Q: One arginine on the target, an anti-sigma factor antagonist from Planomonospora, is modelled with hydrogen bonds to a minibinder's backbone and a salt bridge to one of its aspartates. What surrounds it in the starting complex?

The target sequence is: MTPAPGRTPAFTASAGLHDDAVIVRAIGELDLAAAPILREQVERIWALPEVAVLIMDLSELTFCDSTGLSVLVAALRRSRERGTRFLLAGVGGRLARILALTGLDEAFTRYPDVTTALQAAAGRSAQRDGDRASGPDAAPAGAP

The starting binder, 89 residues long, is: SSFKDVLKKYKKLAKKAKTDDPEIKELAKKLIKAIDEAEKEAKEKNPDGEFTDEEYEQNPFVKFLINGIDDKELEKLQKFLEKAEKEEN

Here is the predicted structure of the unmutated complex.
């Protein structure tokens, strides 16, 4: 008999606001033991009254099994029910291939990183409705 | 398309596509075995053979892709299936 000497789960899920988006950052191994942690964090977001965009940052995810995948699929379906935009950021090569081979790739909107996802979510809305003093691309009609 | 349709497609492609690469031949055999297991479990739990979201958690095909092959093998398998699909069209 030996109890595990390290911390379990080796997984963390933190949430924060950035502009109009809630960002959940998943770090470590998303497996059977960790899935409840991510599921609970996502459920807390669904308890919030108006979440326009949810970004799941997977850039520091080192492992994802079928339980982890099921959490992502459930989050996608719940987001559709609520009218929340659900974006994945930083999906690694292996997970990206698994999404493609399972037929889920077209279901998830994905970006290379959180910065790009935030720009797509907020920049398009700001560019259509408001004034931007500067942006990464000055070609649109909003350029001075 | 449905997850069931994806499994049927890949099993067909893996059985019929030709390759001279012995590593890809072995991967194709493992893929077919994983799909057969996934289809068997779906029939036992859901006689219509439809997968639910919760079945992704326990799905032998998904487990094979995640745990049963490494990054290089997965890439080779993906490219093989994509090429086989193009040749069928």
């Amino acid at each position: 008999m030996t109890p595990a000497p390290g911390r379990t789960p080796a997984f963390t899920a933190s949430a924060g606001l950035h502009d109009d988006a809630v960002i959940v950052r998943a770090i470590g191994e998303l497996d059977l033991a960790a899935a409840p942690i991510l599921r609970e964090q996502v459920e807390r977001i669904w308890a919030l009254p108006e979440v326009a965009v949810l970004i799941m940052d997977l850039s520091e995810l080192t492992f994802c099994d079928s339980t982890g995948l099921s959490v992502l699929v459930a989050a996608l379906r719940r987001s559709r029910e609520r009218g929340t935009r659900f974006l994945l950021a930083g999906v690694g090569g292996r997970l990206a291939r698994i999404l493609a081979l399972t037929g889920l790739d077209e279901a998830f909107t994905r970006y290379p990183d959180v910065t790009t996802a935030l720009q797509a979510a907020a920049g398009r809305s700001a560019q259509r409705d408001g004034d931007r003093a500067s942006g990464p691309d000055a070609a649109p009609a909003g350029a001075p | 398309s449905s997850f069931k349709d994806v499994l049927k497609k890949y099993k067909k492609l893996a059985k019929k596509a030709k390759t001279d690469d012995p590593e890809i031949k072995e991967l194709a055999k493992k893929l077919i075995k994983a799909i057969d297991e996934a289809e068997k479990e779906a029939k036992e739990k859901n006689p219509d053979g439809e997968f639910t979201d919760e079945e992704y958690e326990q799905n032998p095909f998904v487990k094979f892709l995640i745990n049963g092959i490494d990054d290089k093998e997965l890439e080779k398998l993906q490219k093989f299936l994509e090429k086989a699909e193009k040749e069928e069209n």

A: Every structure and binding outcome here is a model's prediction, and none comes from an experiment. That arginine is the target's R94. It shares a helical, partly hydrophobic surface with R97, I98, L101 and T102, which faces parts of the binder's first, third and fourth helices. The binder's third helix and the loop before it also reach a patch around the target's D65, S66 and T67.

Q: With the starting binder as the working design, what does L74F do?

A: It makes the binder less likely to bind, by the model. L74, in the binder's fourth helix, rests against the target's R94, R97 and L101. With phenylalanine there, the binder cannot be placed reliably. A rigid ring may fit poorly among those side chains, and leucine stays.

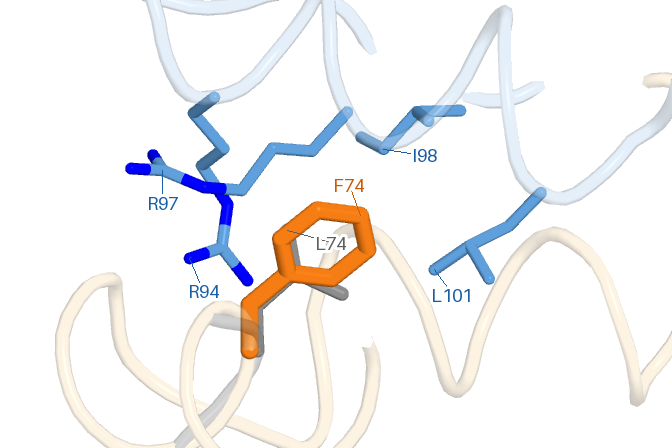
L74F is laid onto the earlier pose near target R94, R97, I98 and L101, with the old side chain gray, the new one orange and target residues blue. In every panel, a dashed line is a polar contact in that particular model; only those that persist from model to model count as bonds in the text.

Q: What about L65V with D70S?

A: The pair is predicted to be deleterious and is dropped. The binder's L65, in the third helix, touches target L101, and both it and the loop residue D70 hydrogen-bond to target R94 through their backbones. The variant's pose is uncertain. Valine is shorter and less suited to a helix, but its effect cannot be separated from the serine's.

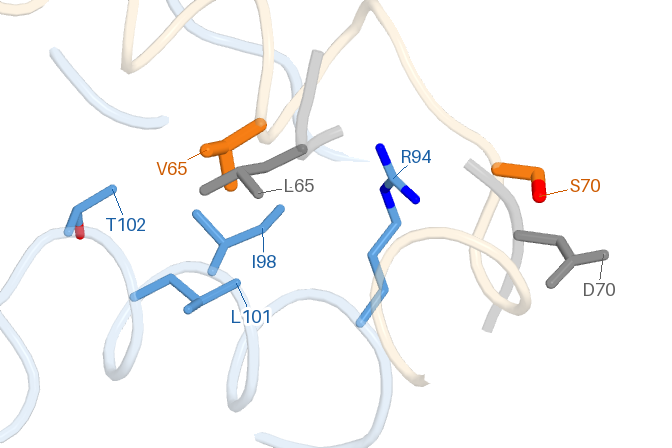
L65V and D70S are shown with target R94, I98, L101 and T102.

Q: How does L74D fare?

A: It is computed to be unfavorable, so the working design is unchanged. No dependable pose replaces the one in which leucine meets target R94, R97 and L101. An acid might seem a natural partner for two arginines, but the position probably needs nonpolar contact with their hydrocarbon stems and with L101.

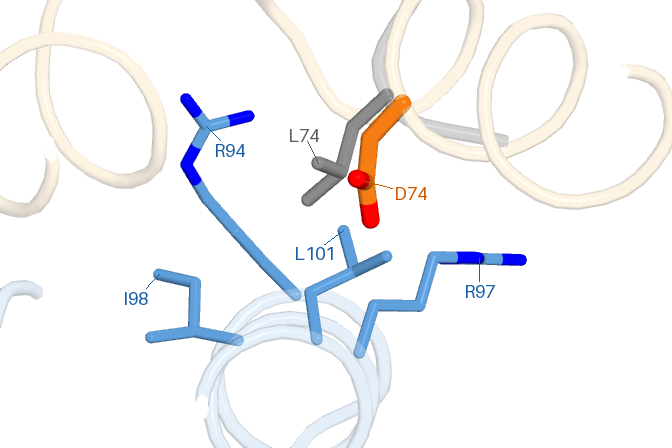
L74D is laid onto the earlier pose beside target R94, R97, I98 and L101.

Q: And F61T together with L65F?

A: By the model, this variant is less likely to bind, and it is set aside. In the binder's third helix, F61 only grazes target L101 and T102, while L65 leans on L101 and bonds to target R94 through its backbone. After the edits, the model settles on no clear arrangement, so the contacts cannot say which is responsible.

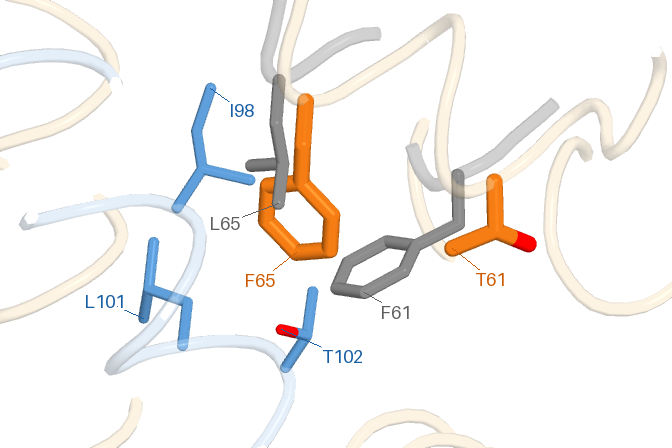
L65F and F61T appear with target I98, L101 and T102.

Q: What happens with K63E?

A: The edit is predicted to be beneficial and enters the working design. The lysine, in the binder's third helix, hardly reaches target S66. Glutamate sits against that serine and hydrogen-bonds to both its side chain and its backbone. Meanwhile, a backbone bond to S66 passes from binder E57 to Q58. A carboxylate is a good acceptor, and the new bonds apparently outweigh the like charge of target D65 nearby.

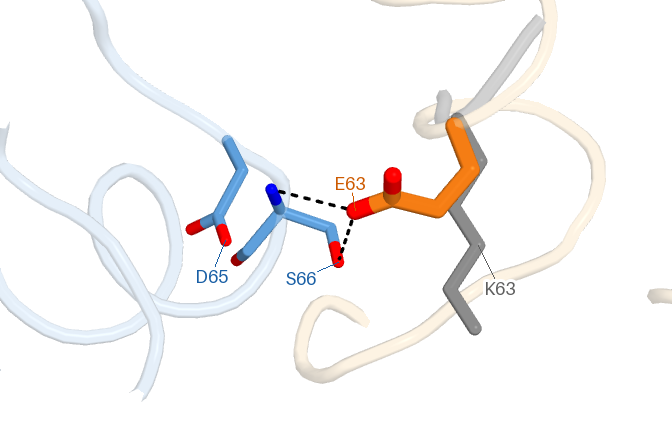
K63E is shown beside target D65 and S66.

Q: What does E57L do on that background?

A: It is predicted to be neutral and is not kept. In the binder's loop, glutamate touches target T67, whereas leucine lies against target L69, S70 and V73. However, binder Y56 loses contact with target S70, and binder Q58 and E63 each lose a hydrogen bond to target S66. The gains and losses seem to cancel.

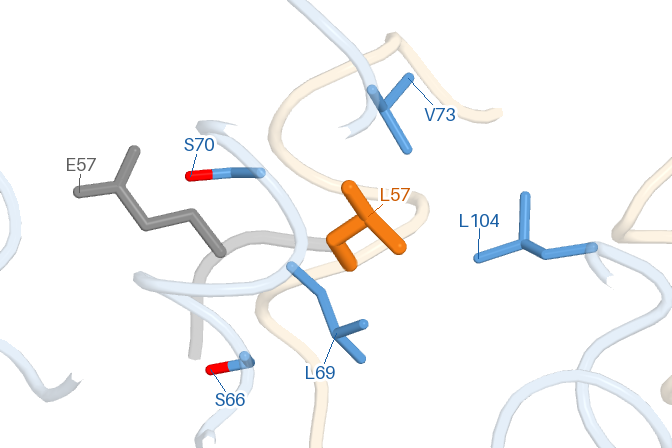
E57L is shown with target S66, L69, S70, V73 and L104, with the old binder laid onto the new pose.

Q: How about Y10R with A17G?

A: This variant is more likely to bind, by the model, and both edits are carried forward. Y10, in the binder's first helix, rests on target L101. Arginine keeps that contact and adds hydrogen bonds to the backbone of target A100 and L101, as suits a long side chain tipped with donors. Binder position 17, in a loop, has no lasting target contact either way. Arginine is the likelier cause, though the pairing leaves that unproven.

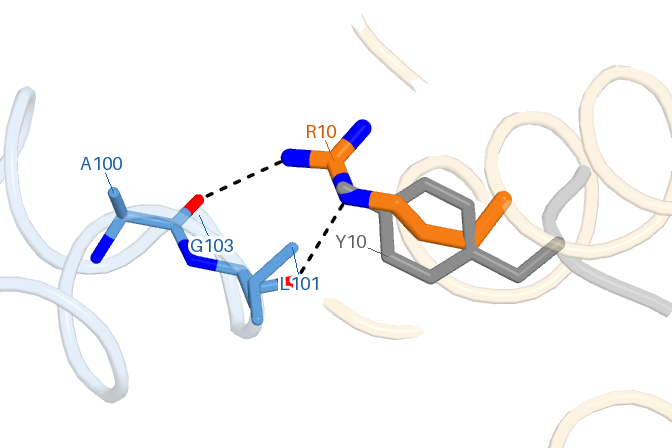
Y10R appears with target A100, L101 and G103.

Q: What is the prediction for L74P?

A: It is computed to be strongly unfavorable and is discarded. Leucine's contacts with target R94, R97 and L101 give way to an unresolved pose. Proline lacks the backbone hydrogen that a helix uses for bonding, so it may distort the binder's fourth helix as well as remove packing.

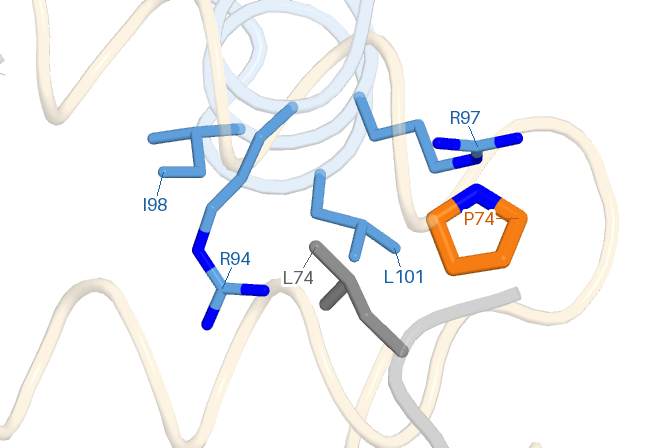
L74P is laid onto the earlier pose among target R94, R97, I98 and L101.

Q: And D70Y combined with Q78I?

A: Together they are predicted to be highly deleterious, and neither is retained. Binder position 70 just brushes target R94 before and after, and isoleucine at 78, in the fourth helix, meets target R97 and L101 as glutamine does. The visible loss is between binder L74 and target L101. That suggests a shifted helix, though the contacts hardly explain so large a drop.

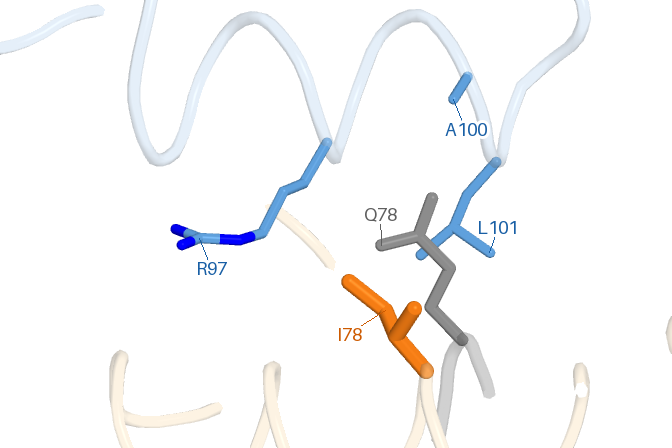
Q78I is shown with target R97, A100 and L101.

Q: What follows from R10Y and L74Y?

A: The binder becomes much less likely to bind, by the model, so R10 and L74 stay. One edit removes the arginine that bonds to the backbone of target A100 and L101. The other puts a bulky ring where leucine meets target R94, R97 and L101. No trustworthy pose emerges. Both may contribute, and the result for L74F suggests that a ring is a liability there.

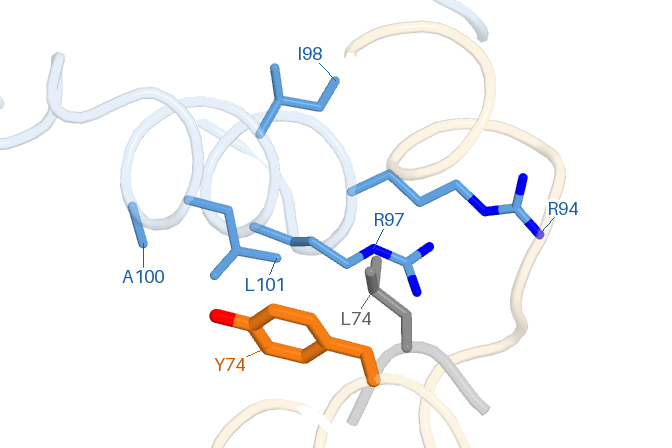
L74Y appears with target R94, R97, I98, A100 and L101.

Q: How do I69Y and D70Q fare?

A: These loop edits are computed to be very unfavorable and are left behind. Binder position 69 keeps its backbone bond to target R94, and position 70 still only skims it. Elsewhere, binder Y56 parts from target L104, binder E75 loses its salt bridge to target R97, and binder Q78 leaves target L101. The loop may therefore help position the rest of the interface.

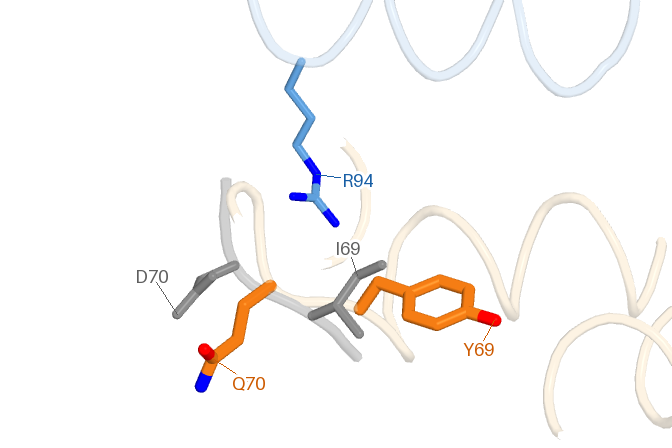
I69Y and D70Q are shown beside target R94.

Q: What about V6A with L74M?

A: The combination is predicted to be deleterious and is not adopted. V6, in the binder's first helix, sits against target T102 and G103, which the smaller alanine scarcely reaches. Methionine keeps leucine's partners and adds target I98. Lost packing at position 6 or methionine's greater flexibility could each account for the result.

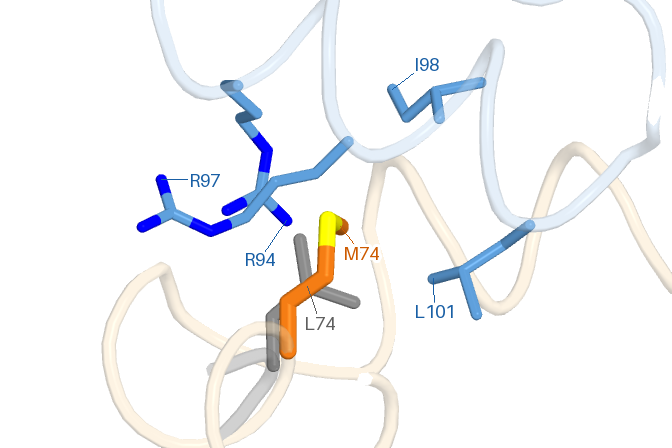
L74M is drawn with target R94, R97, I98 and L101.

Q: What does Q78R do alone?

A: By the model, it leaves the binder less likely to bind, and glutamine remains. Q78 touches both R97 and L101 on the target, while arginine touches only R97. Giving up L101 and bringing two positive charges together are both plausible costs.

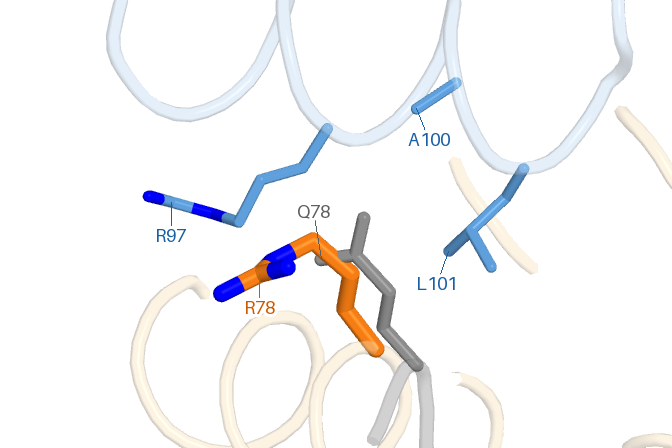
Q78R is shown near target R97, A100 and L101.

Q: And E41N with I66F?

A: The pair is computed to be strongly favorable, and both edits join the working design. I66, in the binder's third helix, contacts target D65 and S66 and makes a backbone bond to target R94. Phenylalanine keeps all of that and also reaches target C64, L69, L95 and I98. Binder L65 and L74 gain contact with I98 too. The ring seems to fill a hydrophobic pocket between the two target patches. Position 41, in the binder's second helix, makes no consistent contact, although a contribution from E41N cannot be excluded.

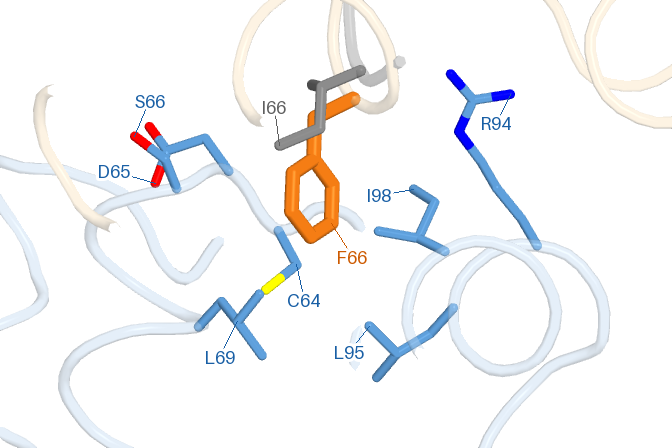
I66F appears with target C64, D65, S66, L69, R94, L95 and I98.

Q: What happens with E63Y and L74K?

A: That variant is far less likely to bind, by the model, and is dropped. Tyrosine gives up glutamate's hydrogen bond and packing with target S66. Lysine keeps target I98 and L101 but loses R94 and R97, perhaps through charge repulsion. Binder L65 and F66 also lose their backbone bonds to R94, and binder D53 leaves target V73. A new salt bridge from binder E57 to target R39 does not appear to compensate.

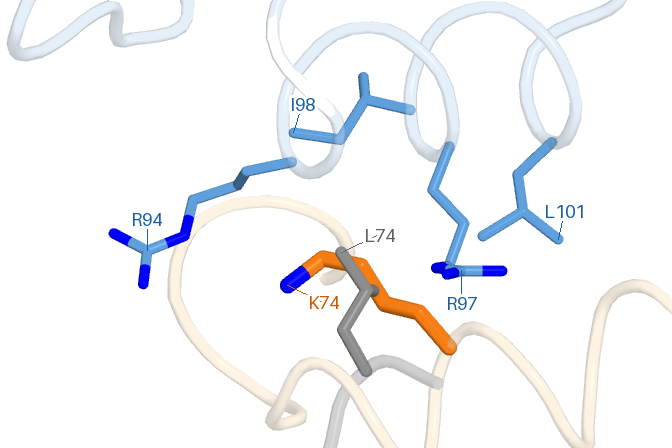
L74K is shown with target R94, R97, I98 and L101.

Q: How does L65W fare?

A: It is predicted to be severely deleterious, so leucine stays. Tryptophan preserves the backbone bond to target R94 and the contacts with I98 and L101. Yet binder R10 no longer lies against target L101, and binder Q78 separates from target R97. The large ring may be pushing neighboring helices out of place.

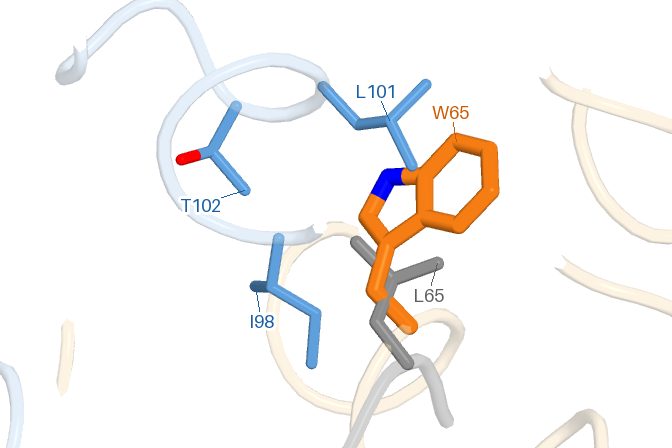
L65W is drawn beside target I98, L101 and T102.

Q: Which design comes out best overall?

A: The working design with Y10R, A17G, E41N, K63E and I66F does, and by the model it is much more likely to bind than the starting binder.

Its sequence is: SSFKDVLKKRKKLAKKGKTDDPEIKELAKKLIKAIDEAEKNAKEKNPDGEFTDEEYEQNPFVEFLFNGIDDKELEKLQKFLEKAEKEEN

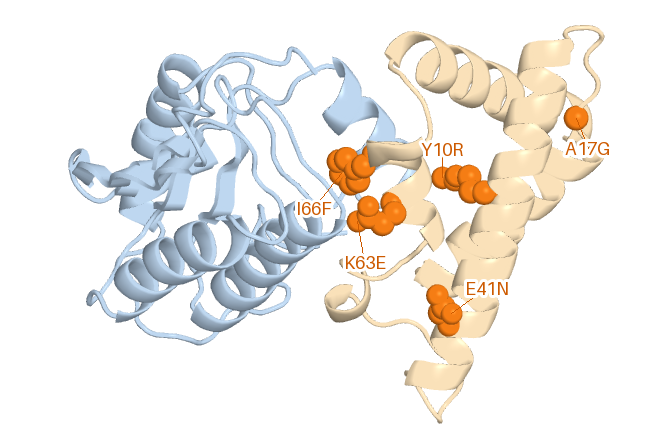
The whole final complex shows the target in pale blue and the binder in pale orange, with side chains that differ from the start as orange spheres.

Q: What does this target want from a binder?

A: The predictions favor a closely fitted hydrophobic center, with phenylalanine at binder position 66 reaching toward target L69, L95 and I98, and leucines at binder positions 65 and 74 covering target I98 and L101. Target R94 is held by the backbones of binder L65, F66 and I69 and by a salt bridge from binder D71.

Around that center, they favor glutamate at binder position 63 for target S66, arginine at 10 for the backbone of target A100 and L101, valine at 6 for target T102 and G103, and glutamine at 78 for target R97 and L101. The preferences at 6, 10 and 66 rest on paired edits.

They disfavor rings, charges or proline at binder position 74, tryptophan at 65 and arginine at 78. Paired edits also suggest caution in the binder's loop at 69 and 70, where a variant can keep its local contacts while losing others across the interface.